# Antibody variants against UPF0122 protein BRLA_c033370

The target is UPF0122 protein BRLA_c033370 from *Brevibacillus*: MLEKTNQVNLLFDFYASLLKGKQREYLELYYLDDLSLSEIAEMHEVSRQAVYDHIKRAEKQLYEYDEKLKLTAKYEQRQEVVRMMINLVEATGGDDTREELLILLRQLSEMD

The starting Fv, with heavy (HC) and light (LC) chains each numbered sequentially: VH: QVQLQESGPGLVKPSETLSLTCTVSGFSLTRSWLHWVRQAPGKGLEWLGVIDTDRETQYNTPFTSRLTISVDTSKNQFSLKLSSVTAADTAVYYCALGTIFEIYHWGQGTLVTVSS VL: EIVLTQSPDFQSVTPKEKVTITCRASQSIDTDLHWYQQKPDQSPKLLIKHASILDSGIPSRFSGSGSGTDFTLTINSLEAEDAATYYCQQVESLPLTFGQGTKLEIK

The predicted pose of the binder on its target:
């Protein structure tokens, strides 16, 4: 479940702006704000089934976007390369240059 | 790591109630759909039901009168009760965690035999 | 209730061959179908979600296709570790239902 929640959060970070109104809102409320289906349904005066259907379609769209655009895989590859570079820099006996490289690599890792 | 462990009696007499508990570690139950699935010896998977974040249940049609699924968040556990069992209820019972659409963390399964 | 019928029930296969398994739904389920793998004496494992989307960590030799009522799981270049029973599951509506399973054995 932790891995699944992180996966949806990453998909949302990359693709949320591509989701249409209710789909984006319900997905946000459910996964990011931890509201229950009943709470979302009451808030919007719709049935629990309607909320369920919107969330199902929203999640499916996020996976479809990522299947085509592959941003999660590219992100994971970039993070692995950065991690390897940090390890190499830390293994290098150095001074100011090593510290500067570590700062830059950590900044690069955090840019998304 | 997320782990699910089923526990309960391995042998239940006909007409009695089968009762199982799933203990979850490494994850909070408040964000999961909590499923029970069973598999009779040599047979396929049969979805029994689910309890969602609202504590609302949905049961597979043949079981609506006999099945109760409940959750105890203070113990991070959820439970299955199946009443009036017969030999046809002999199966490996799996607890599972999922989202609205997927089941992806499964317990190891526990065999329950219904016999006199 | 939505009934899923898999074909074949059993298949004996040679390593490195391409294997296909089909699942037919009793009514249209759009792409709301998942595939699971169950190795002997193990719990089921999710392979493919929404008909065609590989779950994280699943080898690329697995693929899925289909929509509506007809779905296919494909294993390109079968490996010995793929000996298992494969189940389709629909998630279009409750109750969730599984196909009867397809057992693959390695020759």
């Amino acid at each position: 479940m932790l891995e699944k929640t992180n996966q949806v959060n990453l998909l949302f970070d990359f693709y949320a702006s591509l989701l249409k109104g209710k789909q984006r809102e319900y997905l946000e409320l459910y996964y990011l704000d931890d509201l229950s289906l009943s709470e979302i349904a009451e808030m919007h005066e719709v049935s629990r089934q309607a909320v369920y259907d919107h969330i199902k379609r929203a999640e499916k769209q996020l996976y479809e976007y990522d299947e085509k655009l592959k941003l999660t895989a590219k992100y994971e590859q970039r993070q692995e390369v950065v991690r390897m570079m940090i390890n190499l820099v830390e293994a290098t006996g150095g001074d100011d240059t090593r510290e500067e490289l570590l700062i830059l690599l950590r900044q690069l890792s955090e840019m998304d | 790591q997320v782990q699910l462990q089923e526990s309960g009696p391995g042998l239940v007499k006909p007409s009695e109630t089968l009762s199982l508990t799933c203990t979850v570690s490494g994850f909070s139950l408040t964000r999961s759909w909590l499923h029970w699935v069973r598999q009779a010896p040599g047979k396929g998977l049969e979805w029994l039901g689910v309890i969602d974040t609202d504590r609302e249940t949905q049961y597979n049609t043949p079981f609506t009168s006999r099945l109760t699924i409940s959750v105890d968040t203070s113990k991070n556990q959820f439970s299955l009760k199946l009443s009036s069992v017969t030999a046809a209820d002999t199966a490996v019972y799996y607890c599972a965690l999922g989202t609205i659409f997927e089941i992806y963390h499964w317990g190891q399964g526990t065999l329950v035999t219904v016999s006199s | 209730e939505i009934v899923l019928t898999q074909s074949p029930d059993f298949q004996s296969v040679t390593p490195k061959e391409k294997v296909t398994i089909t699942c037919r739904a009793s009514q249209s389920i759009d792409t709301d179908l998942h595939w699971y793998q169950q190795k002997p004496d193990q719990s089921p494992k999710l392979l493919i979600k929404h008909a065609s989307i590989l779950d994280s960590g699943i080898p690329s030799r697995f693929s899925g296709s289909g929509s509506g009522t007809d779905f296919t799981l494909t294993i390109n270049s079968l490996e010995a570790e793929d000996a298992a029973t494969y189940y389709c599951q629909q998630v279009e509506s409750l109750p969730l239902t599984f196909g009867q399973g397809t057992k693959l054995e390695i020759k």

All structures and binding effects described here are computed, not measured.

## Round 1: HC Ser32→Met + HC Phe101→Asp

HC Ser32→Met + HC Phe101→Asp is predicted to be tolerated, without gain, so the start remains the baseline. In CDR-H3, Phe101 lies against the helical target residues Tyr52, Ile55, Lys56 and Glu59. Aspartate keeps only the Lys56 packing and brings a like charge near Glu59. In CDR-H1, Met32 reaches target Met1, which may partly compensate.

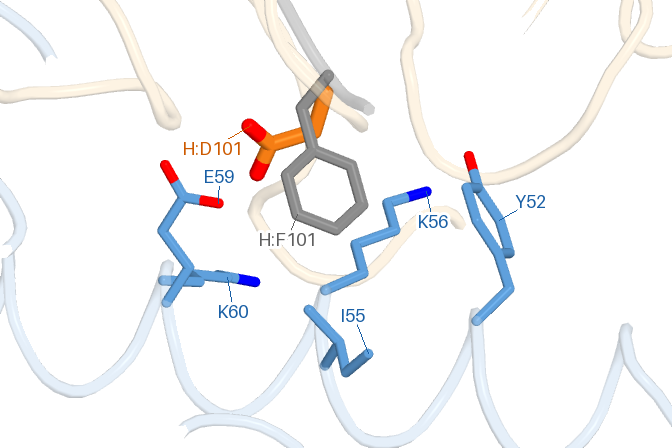
HC Phe101→Asp, with the old side chain gray, the new one orange, and target Tyr52, Ile55, Lys56, Glu59 and Lys60 blue. In every panel, a dashed line is a polar contact in that particular model; the discussion ignores those that don't recur across predictions.

## Round 2: HC Asp52→Glu + HC Glu102→Ile

With HC Asp52→Glu + HC Glu102→Ile, the modelled interface improves, and both swaps carry forward. In CDR-H3, Glu102 forms a salt bridge with target Lys4 but sits near target Glu59. Isoleucine rests against target Tyr63 instead, plausibly exchanging repulsion for hydrophobic contact. In CDR-H2, position 52 loses its bridge to target Arg48. Neither swap is tested alone.

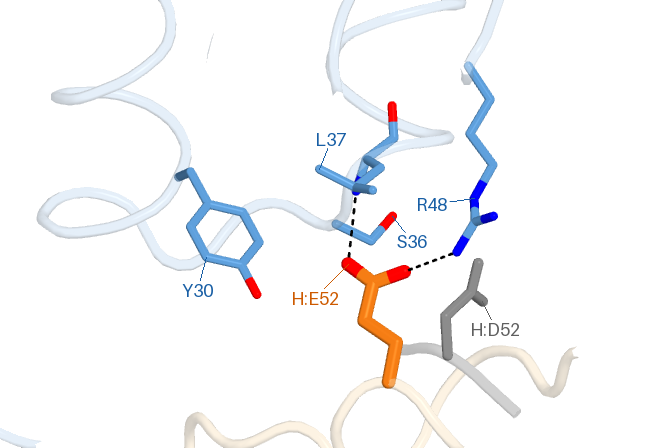
HC Asp52→Glu beside target Tyr30, Ser36, Leu37 and Arg48.

## Round 3: HC Tyr104→Arg + LC Ser56→Gly

HC Tyr104→Arg + LC Ser56→Gly is predicted to be severely damaging and is dropped. In the baseline, Tyr104 of CDR-H3 contacts target Lys4 and Thr5 and hydrogen-bonds to Tyr63, while Ser56 of CDR-L2 bonds to Lys4 through its backbone. The variant cannot be placed reliably, so repulsion between the new arginine and target Lys4 is only a conjecture.

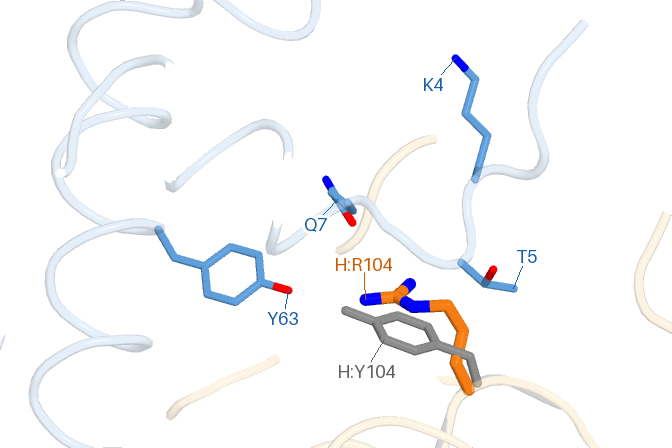
HC Tyr104→Arg with target Lys4, Thr5, Gln7 and Tyr63.

## Round 4: HC Arg31→Ser + HC Gly98→Val

HC Arg31→Ser + HC Gly98→Val gives a poorer predicted binder, and the baseline stands. In CDR-H1, serine replaces the arginine's packing against target Asp34 with a hydrogen bond. In CDR-H3, Gly98 grazes target Thr5, whereas valine finds no lasting partner. HC Arg55 also loses contacts with target Asp34 and Ser36, suggesting a looser hold on that loop.

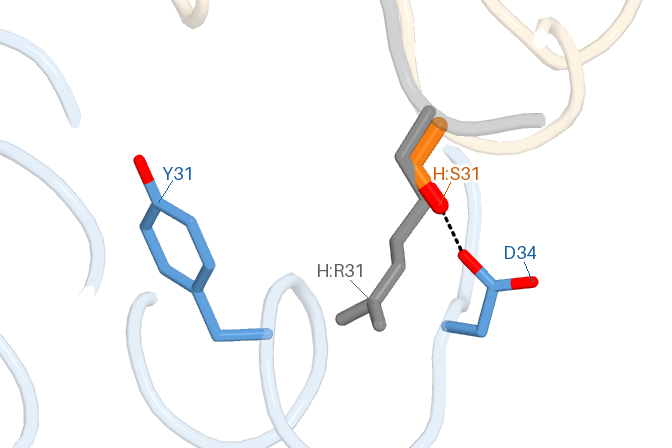
HC Arg31→Ser near target Tyr31 and Asp34.

## Round 5: HC Arg31→Tyr + HC Arg55→Lys

HC Arg31→Tyr + HC Arg55→Lys is computed to be unfavorable and is set aside. Tyrosine loses the arginine's contact with target Asp34, perhaps because a neutral ring suits this acidic site less well. In CDR-H2, Lys55 preserves the salt bridge to Asp34, but its hydrogen bond moves from that residue's backbone to that of target Leu35.

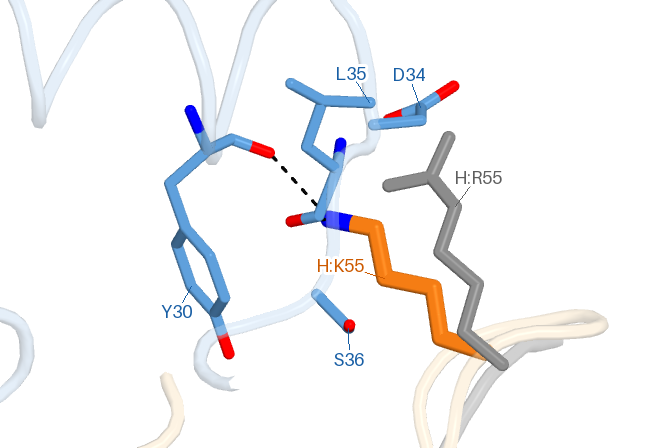
HC Arg55→Lys with target Tyr30, Asp34, Leu35 and Ser36, the old binder superimposed on the new pose.

## Round 6: LC Asp30→Gly + LC Ser56→Asp

LC Asp30→Gly + LC Ser56→Asp leaves predicted binding about level, and neither swap is kept. Asp30 in CDR-L1 only brushes target Lys60, so glycine probably sacrifices little. LC Asp56 loses the backbone hydrogen bond to target Lys4, which suggests that this bond is dispensable.

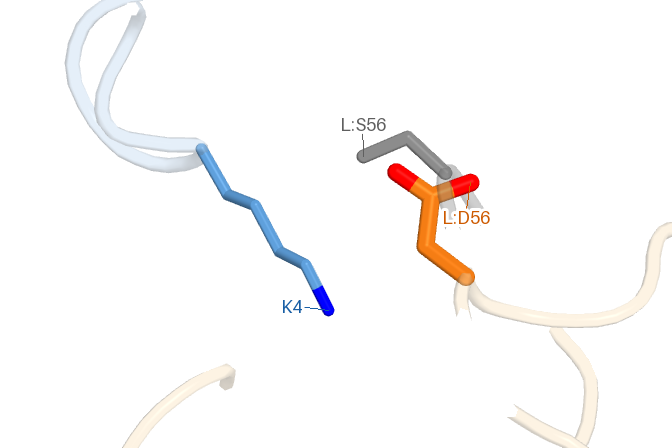
LC Ser56→Asp beside target Lys4.

## Round 7: HC Thr53→Pro + LC Leu94→Tyr

HC Thr53→Pro + LC Leu94→Tyr yields a better predicted binder and the new baseline. Direct contacts explain little: Pro53 in CDR-H2 gains a faint touch on target Tyr30, and position 94 in CDR-L3 shifts its marginal contact from target Arg48 and Gln49 to Tyr52. However, HC Asp54 now engages target Ser36, Ser38 and Arg48. Proline may steady its neighbor by restricting the backbone, though the tyrosine could also contribute.

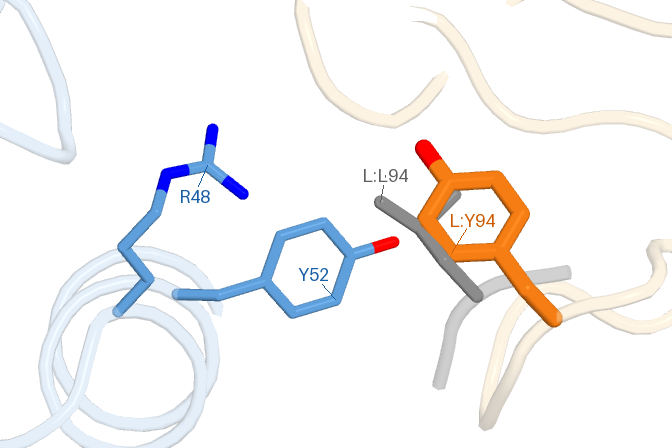
LC Leu94→Tyr with target Arg48 and Tyr52.

## Round 8: HC Gln58→Tyr + LC Asp55→Glu

After HC Gln58→Tyr + LC Asp55→Glu, the modelled interface deteriorates sharply, and the pair is discarded. Local contacts hardly account for this. Tyr58 in CDR-H2 turns a glancing contact with target Arg48 into packing and a hydrogen bond. Glu55 in CDR-L2 keeps the salt bridge to target Lys4, although it no longer nestles against it. CDR-H3 loses contacts with target Thr5 and Tyr30, so the larger side chains may disturb the overall fit.

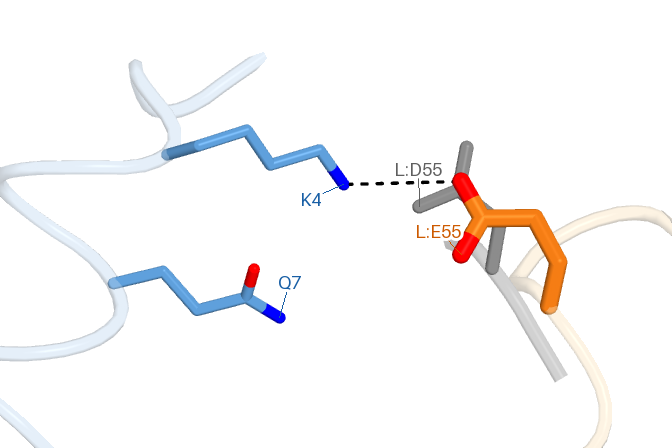
LC Asp55→Glu near target Lys4 and Gln7.

## Round 9: HC Arg31→Lys + HC Trp33→Phe

The CDR-H1 pair HC Arg31→Lys + HC Trp33→Phe is predicted to be damaging and is not retained. Lysine keeps the salt bridge to target Asp34 but lacks the arginine's hydrogen bonds to the target backbone at Tyr30 and Asp34. Phenylalanine, having no ring NH, loses the tryptophan's hydrogen bond to target Tyr30 and scarcely reaches Leu37. Either loss could matter.

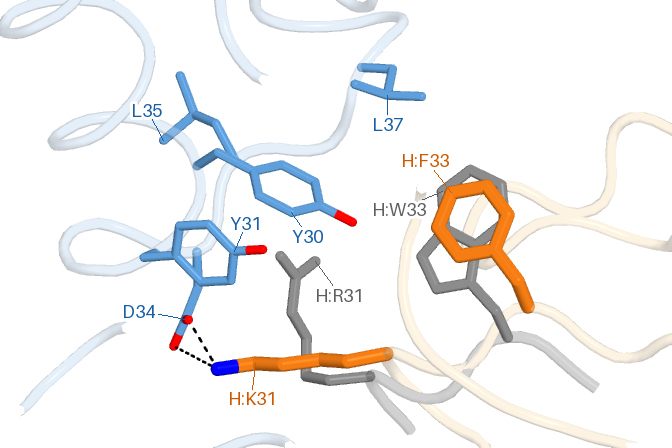
HC Arg31→Lys + HC Trp33→Phe among target Tyr30, Asp34 and Leu37.

## Round 10: HC Phe27→Asn + LC Glu92→Asn

HC Phe27→Asn + LC Glu92→Asn is computed to be favorable, and both swaps join the baseline. In CDR-H1, the ring's packing against target Glu3 and Thr5 dwindles to a light touch on Thr5. In CDR-L3, Asn92 gives up a salt bridge and a backbone hydrogen bond to target Lys56. These losses leave the improvement unexplained.

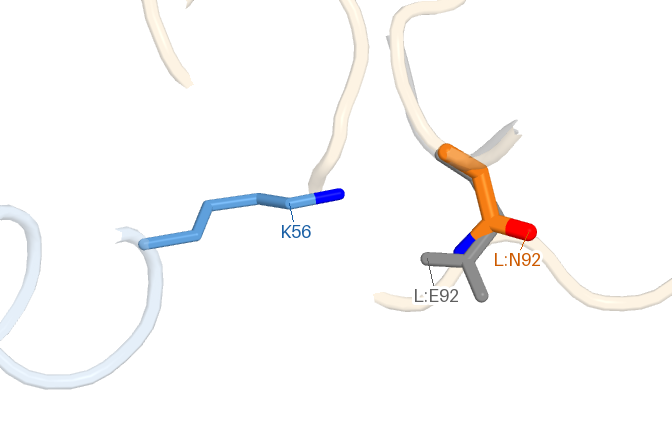
LC Glu92→Asn beside target Lys56.

## Round 11: LC Lys49→Arg + LC Asp55→Glu

LC Lys49→Arg + LC Asp55→Glu makes a far poorer predicted binder, leaving the baseline in place. Framework Lys49 hydrogen-bonds to target Gln7 and Tyr63, and LC Asp55 pairs with target Lys4. No dependable model of the new complex emerges. Since both charges are conserved, size or shape may be the difficulty.

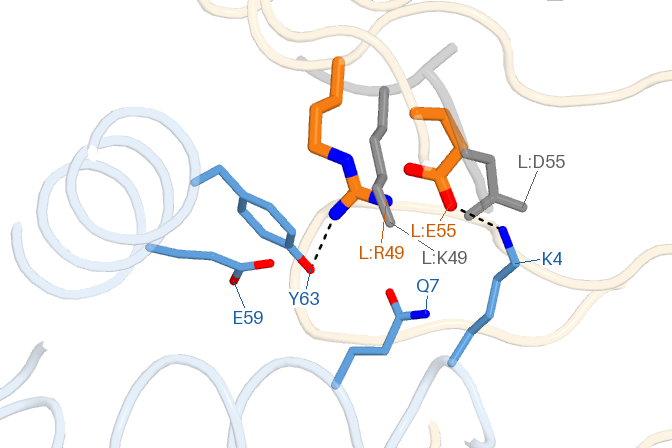
LC Lys49→Arg + LC Asp55→Glu with target Lys4, Gln7, Glu59 and Tyr63.

## Round 12: HC Phe101→Ser + LC Asn92→Gly

With HC Phe101→Ser + LC Asn92→Gly, the modelled interface deteriorates, and neither swap carries forward. Serine hydrogen-bonds to target Glu59 but loses the ring's contacts with Tyr52 and Ile55. LC Gly92 restores a backbone bond to target Lys56, while HC Ile100 leaves target Tyr30 and Leu37. The added polar contacts apparently fail to offset the lost packing.

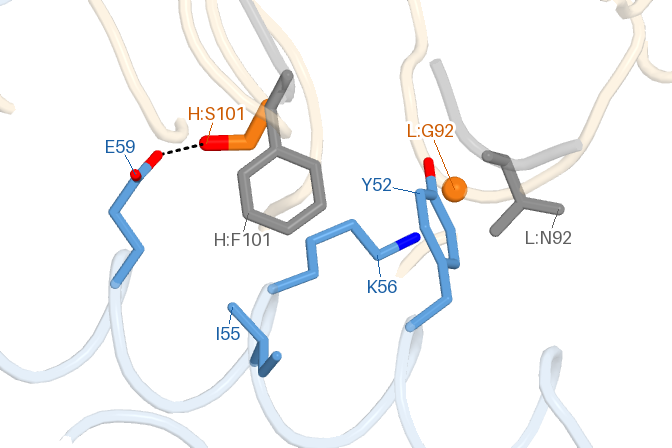
HC Phe101→Ser + LC Asn92→Gly near target Tyr52, Ile55, Lys56 and Glu59.

## Round 13: HC Arg31→Lys + HC Phe101→Val

HC Arg31→Lys + HC Phe101→Val is computed to be unfavorable, so the baseline holds. Lysine maintains the bridge to target Asp34 and adds contact with Tyr30. Valine reaches only target Lys56, and HC Ile100 again leaves target Tyr30. Reduced coverage of the helix may contribute, although aspartate at HC 101 is tolerated in the different setting of round 1.

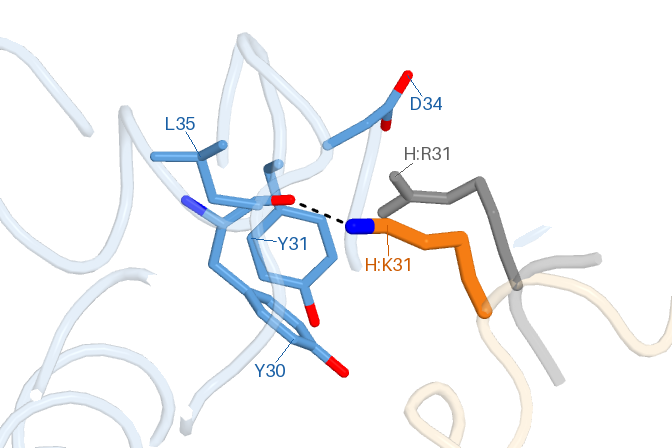
HC Arg31→Lys with target Tyr30, Tyr31, Asp34 and Leu35.

## Round 14: HC Gly98→Ala + HC His105→Tyr

The CDR-H3 pair HC Gly98→Ala + HC His105→Tyr is predicted to be neutral and is not adopted. Alanine loses a slight contact with target Thr5. Tyrosine keeps the histidine's hydrogen bond to target Glu3 and leans its larger ring against Glu3 and Lys4, with no evident net benefit.

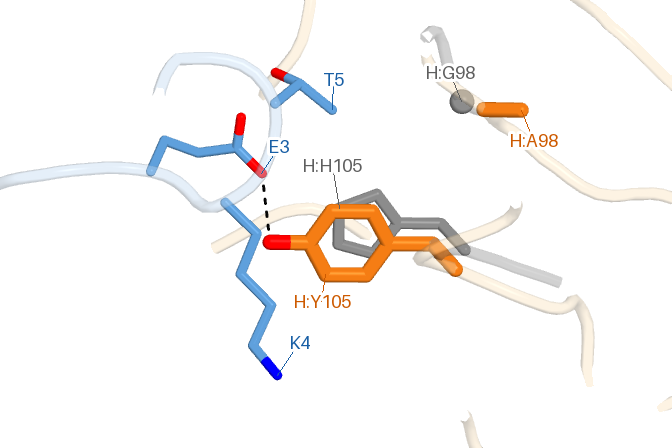
HC Gly98→Ala + HC His105→Tyr beside target Glu3, Lys4 and Thr5.

## Round 15: HC Arg31→Tyr + HC Leu97→Trp

HC Arg31→Tyr + HC Leu97→Trp is predicted to be highly damaging and is rejected. Tyrosine removes the charge that pairs with target Asp34. Leu97 only skims target Thr5, and a bulky tryptophan might crowd the base of CDR-H3. The variant's placement is too uncertain to confirm either explanation.

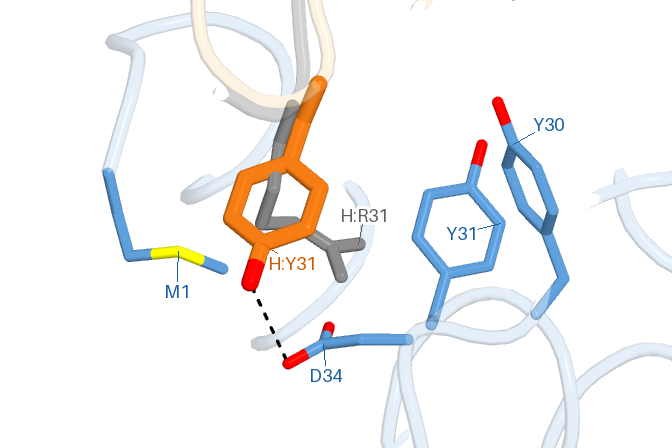
HC Arg31→Tyr with target Met1, Tyr30, Tyr31 and Asp34.

## The final design and what the predictions favor

The round 10 variant is the best overall: VH: QVQLQESGPGLVKPSETLSLTCTVSGNSLTRSWLHWVRQAPGKGLEWLGVIEPDRETQYNTPFTSRLTISVDTSKNQFSLKLSSVTAADTAVYYCALGTIFIIYHWGQGTLVTVSS VL: EIVLTQSPDFQSVTPKEKVTITCRASQSIDTDLHWYQQKPDQSPKLLIKHASILDSGIPSRFSGSGSGTDFTLTINSLEAEDAATYYCQQVNSYPLTFGQGTKLEIK

It carries HC Phe27→Asn + HC Asp52→Glu + HC Thr53→Pro + HC Glu102→Ile + LC Glu92→Asn + LC Leu94→Tyr. It is a far better predicted binder than the start, with an interface modelled at moderate confidence.

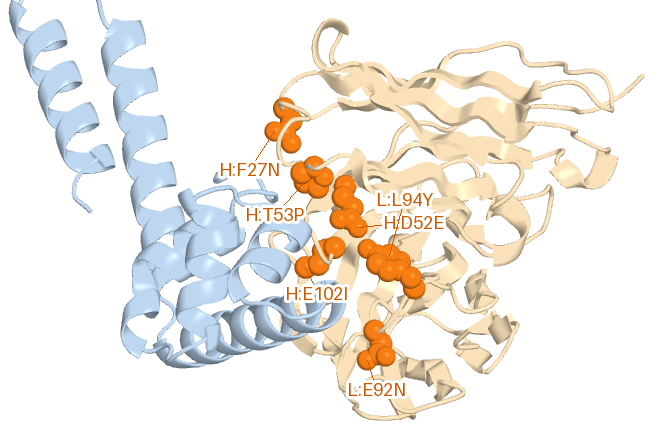
The final complex, with the target pale blue, the binder pale orange, and side chains that differ from the start as orange spheres.

The predictions favor a hydrophobic center, with HC Trp33 and Ile100 against target Tyr30 and Leu37, and HC Phe101 across target Tyr52, Ile55 and Lys56. Complementary charges surround it: HC Arg31 for target Asp34, HC Glu52 and Asp54 for target Arg48, LC Asp32 for target Lys56 and Lys60, and LC Asp55 for target Lys4. They also favor keeping the aromatic HC Tyr104 against target Lys4 and Thr5, and LC Lys49 as a hydrogen-bond donor to target Gln7 and Tyr63.

The improving pairs support a nonpolar residue at HC 102, proline at HC 53, tyrosine at LC 94, and asparagine at HC 27 and LC 92. The predictions discourage replacing HC Arg31, lengthening LC Asp55 and, less consistently, shrinking HC Phe101. Because every swap comes with a partner, each preference remains an inference.